Engineer: The target is a P-II family nitrogen regulator from Rhodocyclales: MTALAHIGRGIEKKLLTAIIRPGKGRRLLEQFAEAPGVLSMSHHHARGTGSSWSQRGKRFFTEQDVLIVLVEADHADAVFAGLYAAAGLGEQGAGMIFSETVLRGHPMMPLDAADW

The starting minibinder is: GVARVDAKVAGDPDALPDAIAIIAARAARRLGARVDSVDATSPSPSGEYTLTFDNPDVRAAVEVEELPPLAGGKRYRVPLTVTTDS

Predicted complex (target, then binder):
């Protein structure tokens, strides 16, 4: 990812994360990995939705696919909407997608799995 | 230190605490902390969420905003700030 920090000279990027049912990540990667503006795309199998929750809150020890997409900001809305539609995220229990701004300007700031 | 995240979330609103937890965990990990809980303070999916961490010096503030829908699906803005005393 160090090369992406240098390649990202002046271009704002978004990081998209989709949490979806297991087994769907490969098809979405095939469909979107070469979409306009997509700089990298990967998927991982994950257990649960992150850190453990309090007992008052919902506990999630379900298996999930997690898609991670680095995309140029001016294409991010289109890729976001496309993934939302292709993954059927309007359906109850299908999952979610979110976007985060990747701050430009620190050429040695890596984006890797340890940051998750 | 301070970590700010301004995320847009789309999907099942029942999953908002999950999305907030993932967003907060990423930010808090850079500050050396783990998220213990995310609790909604109102029955509406928009509004204030209370976060706790395994490090008492780490605090977060988030008030979730509802956005115009995407293809008829529900959308939210999660403007999260995670802070620590140093």
């Amino acid at each position: 990812m160090t090369a992406l920090a240098h390649i990202g000279r002046g271009i704002e990027k978004k990081l998209l994360t989709a949490i979806i049912r297991p087994g769907k990540g490969r098809r979405l990667l095939e469909q979107f990995a070469e979409a306009p503006g997509v700089l990298s795309m990967s998927h991982h199998h994950a257990r649960g939705t992150g850190s453990s929750w309090s007992q008052r809150g919902k506990r999630f020890f379900t298996e999930q696919d997690v898609l991670i997409v680095l995309v140029e900001a001016d294409h991010a809305d289109a890729v976001f909407a496309g993934l939302y539609a292709a993954a059927g995220l309007g359906e109850q229990g299908a999952g979610m997608i979110f976007s985060e701004t990747v701050l430009r300007g620190h050429p040695m700031m890596p984006l890797d799995a340890a940051d998750w | 230190g301070v970590a700010r995240v301004d995320a847009k979330v789309a999907g099942d609103p029942d999953a908002l605490p999950d999305a907030i937890a993932i967003i907060a965990a990423r930010a808090a990990r850079r500050l050396g902390a783990r998220v213990d809980s995310v609790d909604a303070t109102s029955p509406s999916p928009s509004g204030e969420y209370t976060l706790t961490f395994d490090n008492p010096d780490v605090r977060a503030a988030v008030e979730v905003e509802e956005l115009p829908p995407l293809a008829g699906g529900k959308r939210y803005r999660v403007p999260l700030t995670v802070t620590t005393d140093s």

Analyst: Every structure here is modeled, so each effect on binding is a prediction, not a measurement.

Engineer: Binder loop residue Asp12 touches target Gln92 and hydrogen-bonds to Gly93 and Gly95; helical Ile23 rests on target Phe98. Tighter or looser binding after D12Y/I23Q?

Analyst: Looser, by prediction. Gln23 still meets Phe98, and Tyr12 lies against target Glu91 and Gln92, but the binder shifts and both hydrogen bonds disappear. That loss may matter, though neither substitution is isolated.

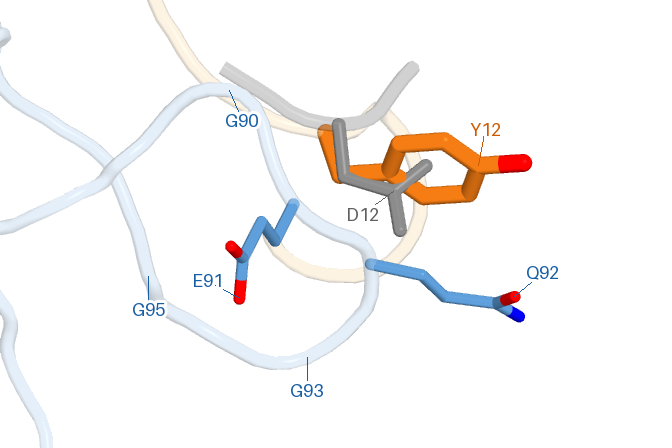
D12Y near target Gln92, Gly93 and Gly95, with the old side chain gray, the new orange and target residues blue. These views use one predicted model apiece and draw its polar contacts as dashes; some don't hold up in repeat predictions, and the text doesn't count them.

Engineer: Arg29, in the binder's first helix, grazes target Ala114 and Trp116. Does R29D impair binding?

Analyst: No; predicted binding is left intact. The pose moves and Asp29 finds no lasting partner, suggesting those glancing contacts contribute little.

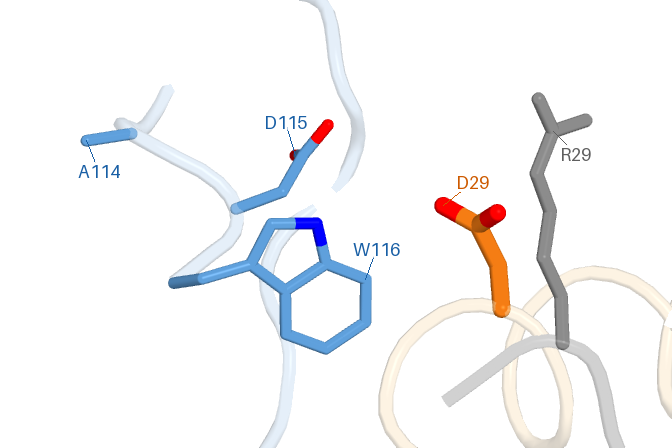
R29D beside target Ala114, Asp115 and Trp116.

Engineer: Asp12 bonds to the target's glycine loop, while binder loop residue Ala71 has no stable contact. What is the net effect of D12S/A71D?

Analyst: A predicted net gain, making this the parent sequence. Ser12 keeps both hydrogen bonds, and Asp71 brushes target Tyr84. The pose shifts, bringing binder Val9 and Leu16 onto target Met96. Either substitution could be responsible.

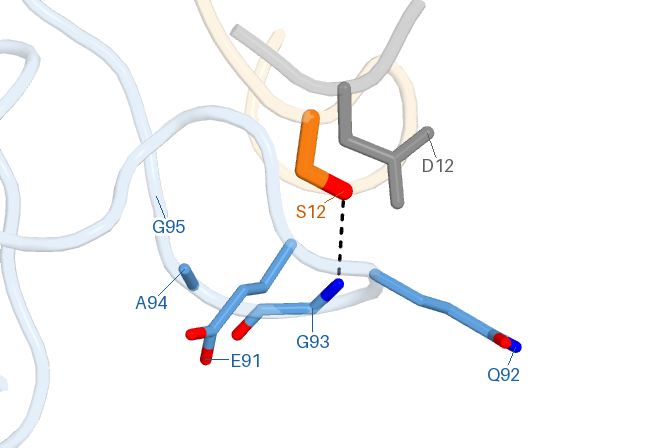
D12S beside target Gln92, Gly93 and Gly95.

Engineer: Gly11, on the binder's first strand, lightly touches target Tyr84, Leu89, Gly95 and Met96. Tighter or looser after G11L?

Analyst: Looser in the model. Leu11 reaches Met96, but the binder moves and its Ser12 loses the bonds to Gly93 and Gly95. There is probably too little room for leucine.

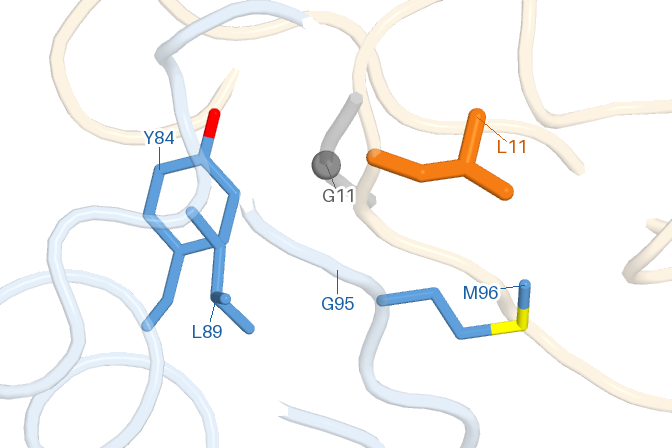
G11L among target Tyr84, Leu89, Gly95 and Met96.

Engineer: The binder's helical Arg26 forms a salt bridge with target Glu100, hydrogen-bonds to Thr17 and the Met108 backbone, and touches Pro107. Does R26K impair binding?

Analyst: Yes, predicted binding is severely impaired. Lys26 keeps only the salt bridge, and the shifted pose breaks Ser12's bonds. Charge alone seems insufficient: arginine's branched tip can engage several partners at once.

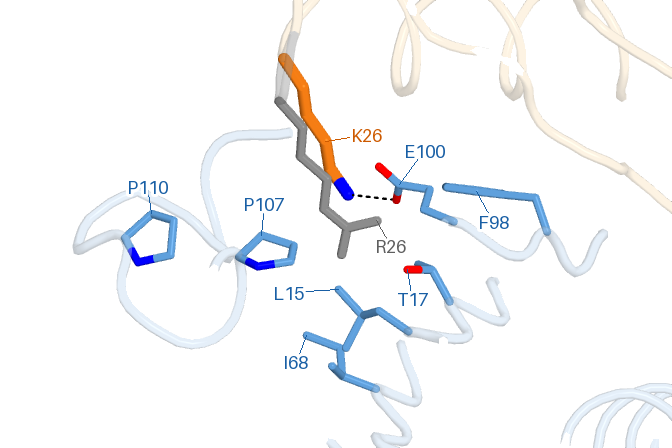
R26K near target Thr17, Glu100 and Pro107.

Engineer: Ala15, in the same helix, sits against target Gly95 and Met96. What is the net effect of A15L?

Analyst: A computed net gain, and A15L joins the parent sequence. Leu15 has the same partners, so it probably just covers more nonpolar surface.

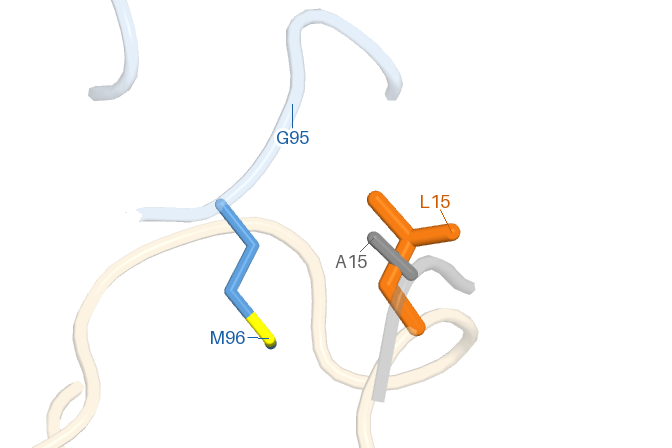
A15L against target Gly95 and Met96.

Engineer: Binder strand residue Ala10 contacts target Phe80 and Tyr84 and pairs with the Ile97 backbone. Tighter or looser after A10E?

Analyst: Neither, really, in the prediction. Glu10 preserves all those contacts, so the site apparently accepts a longer side chain.

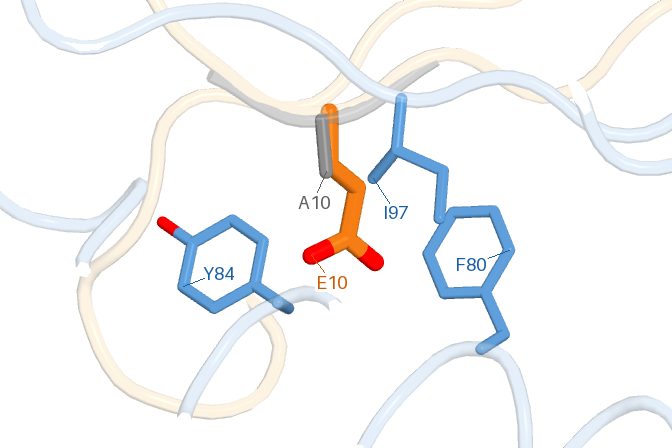
A10E near target Phe80, Tyr84 and Ile97.

Engineer: Ala7, on that strand, just brushes target Ser99 and Glu100. Does A7H impair binding?

Analyst: Yes, the model shows a large loss. His7 presses on Glu100, the pose shifts, and binder Val5 loses its contact there. A ring likely crowds the paired strands.

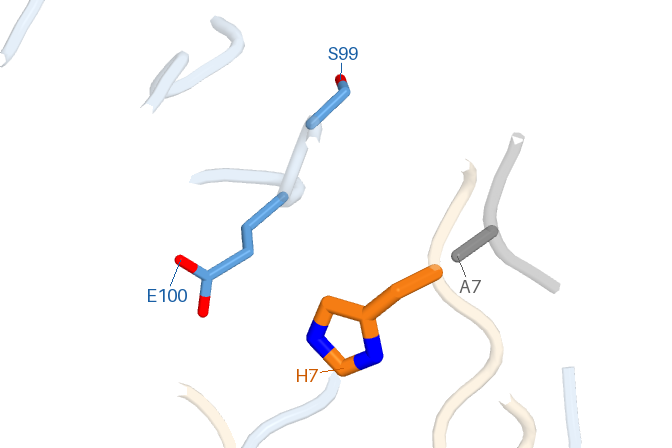
A7H beside target Ser99 and Glu100.

Engineer: Back to binder Ala10, against target Phe80 and Tyr84. What is the net effect of A10V?

Analyst: No net effect is predicted. Val10 keeps alanine's contacts. Binder Leu15 gains target Ile19, perhaps offsetting the lost backbone bond between binder Lys8 and target Ser99.

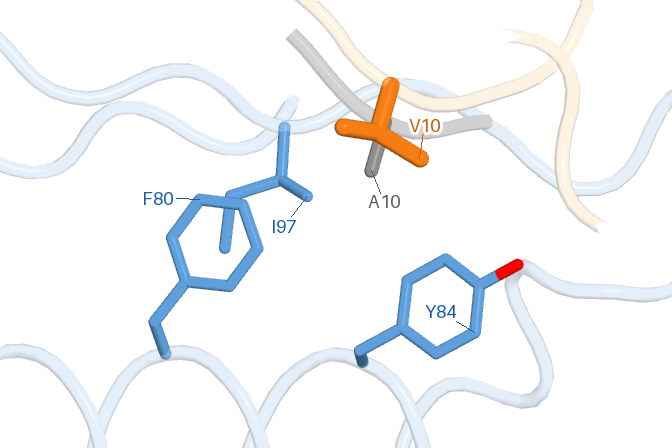
A10V near target Phe80, Tyr84 and Ile97.

Engineer: The binder's helical Leu16 leans on target Met96. Tighter or looser after L16I?

Analyst: Looser, as modeled. Ile16 has no persistent target contact. Branching closer to the backbone probably puts Met96 out of reach.

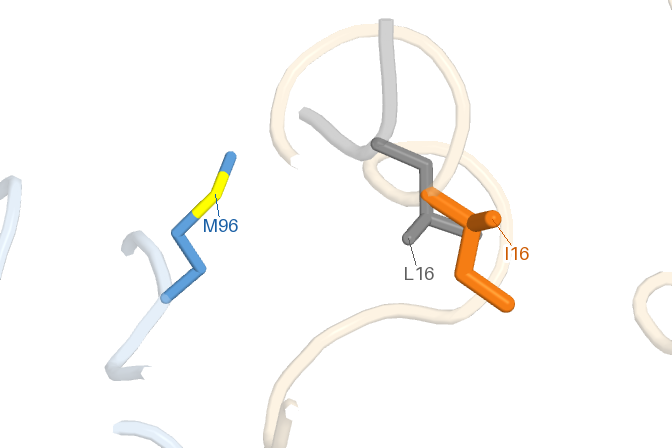
L16I near target Met96.

Engineer: Binder Ala10 still faces target Phe80 and Tyr84. Does A10Q impair binding?

Analyst: No, it improves predicted binding and enters the parent sequence. Gln10 retains alanine's contacts, while the backbones of binder Asp71 and Gly73 now hydrogen-bond to Tyr84. Its neutral amide may support that arrangement in a way glutamate and valine do not.

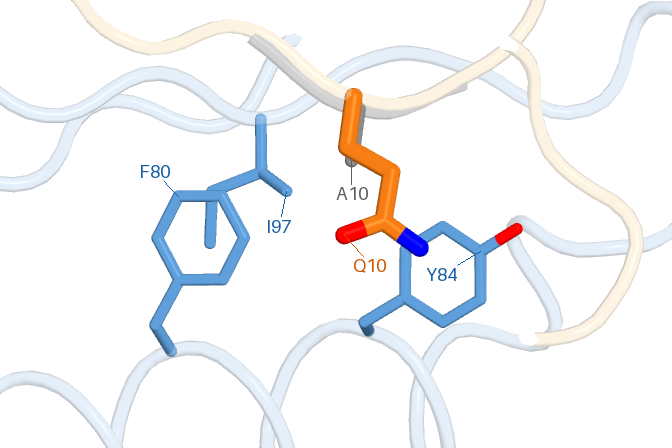
A10Q near target Phe80, Tyr84 and Ile97.

Engineer: Binder strand residue Val9 contacts target Met96 and Phe98; Ser12 bonds to the backbone from Gly93 to Gly95. What is the net effect of V9P/S12D?

Analyst: No net effect in the model. Pro9 keeps both partners, and Asp12 bonds to Gly93 and Gly95. The shifted binder loses its Lys8 pairing and Asp71 contacts, but its Tyr76 reaches Met96, possibly compensating.

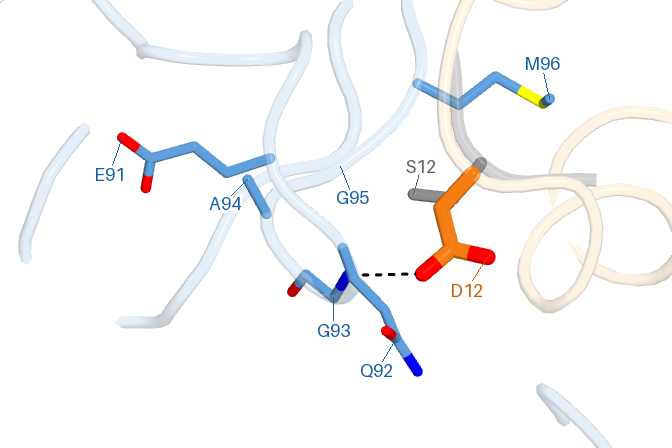
S12D beside target Gly93, Ala94 and Gly95.

Engineer: Binder Ile23 rests on target Phe98. Tighter or looser after I23K?

Analyst: Much looser, by prediction. Lys23 bonds instead to the backbone of target Asp115 and Trp116, and the binder shifts, rearranging Ser12's bonds. Phe98 likely prefers a nonpolar neighbor, which also fits the earlier design containing Gln23.

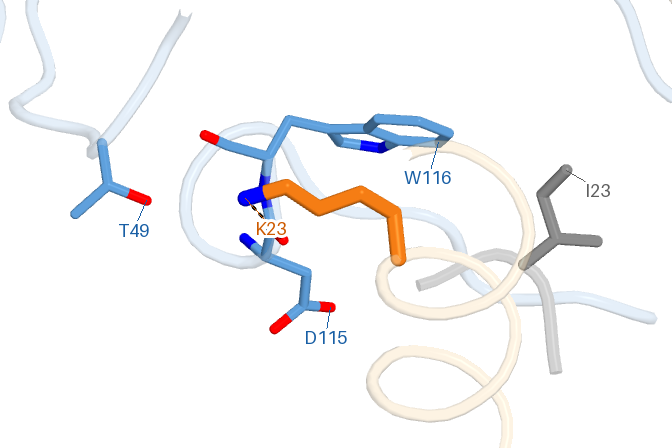
I23K near target Thr49, Asp115 and Trp116, with the old binder overlaid on the new pose.

Engineer: Early in the binder's first strand, Ala3 has no regular partner and Val5 touches target Glu100. Does A3V/V5T impair binding?

Analyst: No; computed binding is left intact. Neither new residue holds a contact, so Val5's touch looks dispensable.

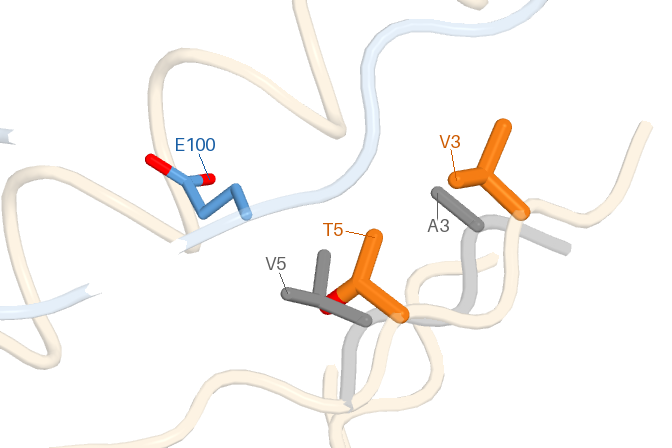
A3V/V5T with target Glu100.

Engineer: And the net effect of A3V alone, where alanine makes no lasting contact?

Analyst: None is predicted. Val3 likewise stays off the target, probably lying outside the interface.

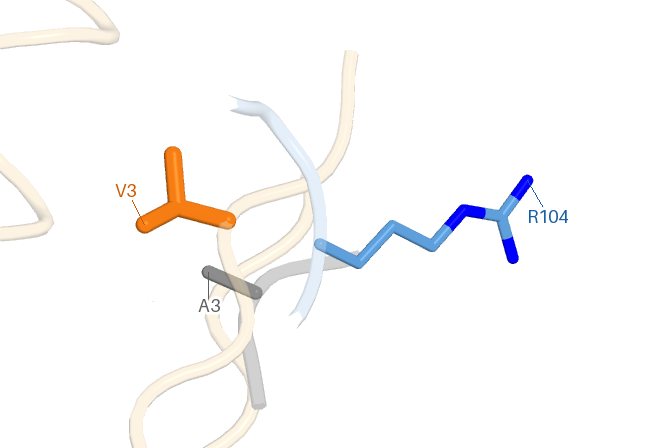
A3V with target Arg104.

Engineer: Binder Gln10 lies against target Phe80 and Tyr84 and pairs with Ile97. Tighter or looser after Q10L?

Analyst: Looser in the prediction. Leu10 keeps those contacts, but binder Asp71 and Gly73 lose their bonds to Tyr84. Glutamine's advantage again appears tied to that loop.

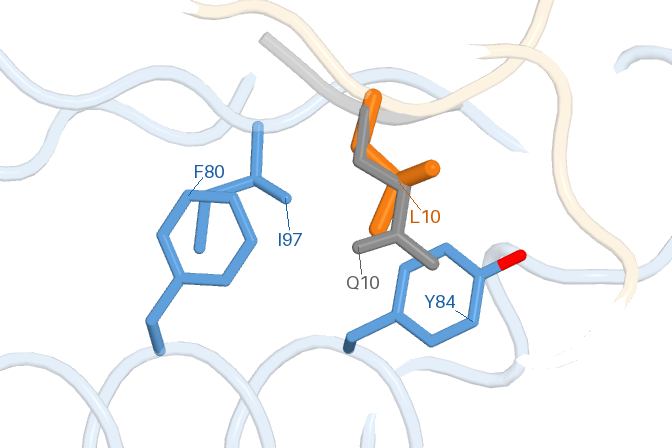
Q10L near target Phe80, Tyr84 and Ile97.

Engineer: Binder Arg29 now rests on target Pro107 and Leu111, and Val38, on the second strand, meets target Trp53. Does R29K/V38F impair binding?

Analyst: No; modeled binding holds. Lys29 only skims target Asp115, Phe38 has no steady partner, and Ser12 loses hydrogen bonds as the pose moves. The contacts don't explain this tolerance.

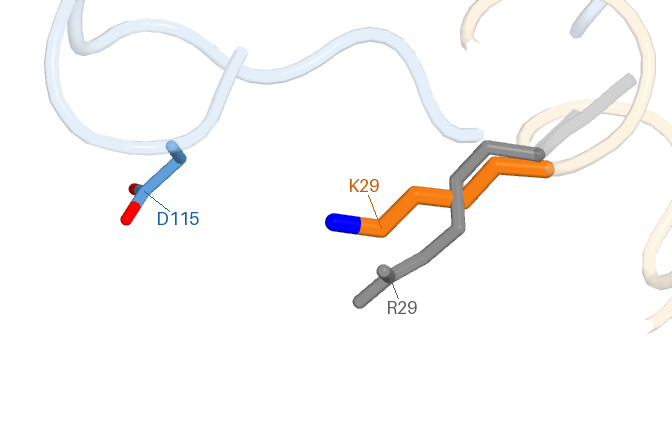
R29K near target Asp115, with the old binder overlaid on the new pose.

Engineer: Binder Val9 contacts target Met96 and Phe98, and helical Pro17 grazes target Trp53. What is the net effect of V9F/P17Y?

Analyst: No net effect is expected. Phe9 keeps both partners and Tyr17 settles against Trp53, while binder Ile22 loses target Ile19. Gains and losses may cancel.

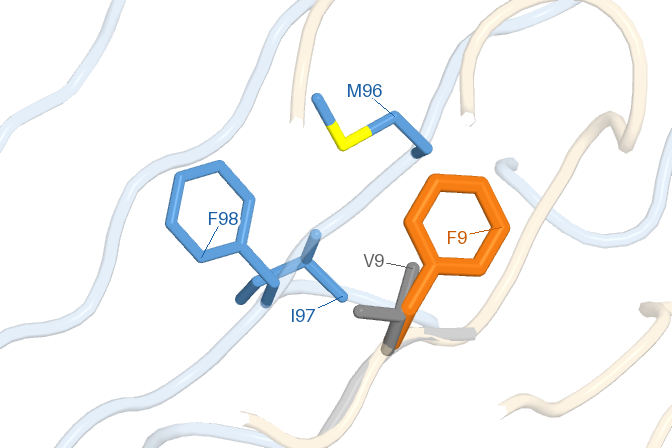
V9F beside target Met96, Ile97 and Phe98.

Engineer: Binder Asp71 touches target Tyr84 and bonds to it through its backbone. Tighter or looser after D71L?

Analyst: Looser, as computed. Leu71 contacts target Ala81 and Tyr84, but the hydrogen bonds from binder positions 71 and 73 vanish. Aspartate may favor the loop shape they need.

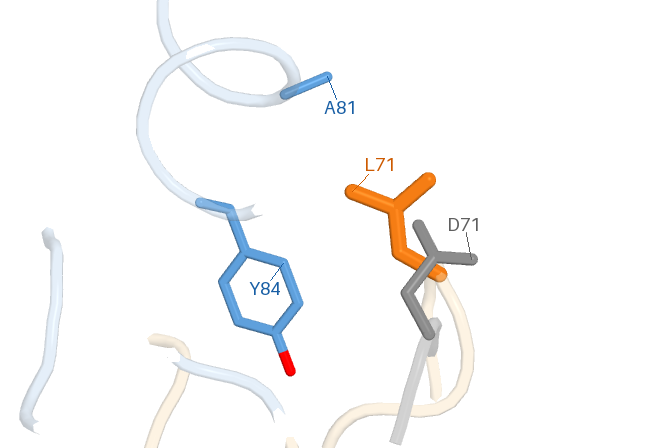
D71L near target Ala81 and Tyr84.

Engineer: Which design comes out best overall?

Analyst: The one carrying A10Q/D12S/A15L/A71D, predicted to bind far better than the start: GVARVDAKVQGSPDLLPDAIAIIAARAARRLGARVDSVDATSPSPSGEYTLTFDNPDVRAAVEVEELPPLDGGKRYRVPLTVTTDS

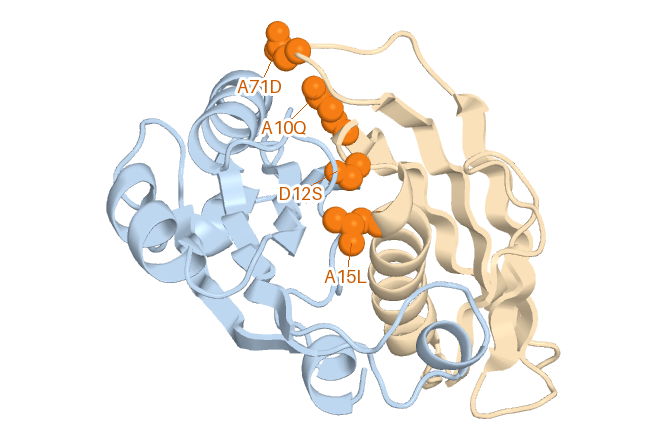
The final complex, target pale blue and binder pale orange, with side chains that differ from the start as orange spheres.

Engineer: What does this target want from a binder?

Analyst: The predictions favor a strand pairing with target Ile97 and Ser99, with small residues at binder positions 7 and 11, followed by serine or aspartate at 12 to bond with the glycine loop. Target Met96 and Phe98 suit nonpolar partners: binder Leu15, Leu16 and Ile23. Binder Arg26 links target Thr17 and Glu100, and Gln10 with Asp71 favors loop hydrogen bonds to target Tyr84.

Binder positions 3, 5, 9 and 29 look tolerant. The models argue against bulk at 7 or 11, isoleucine at 16, lysine at 23 or 26, and leucine at 10 or 71.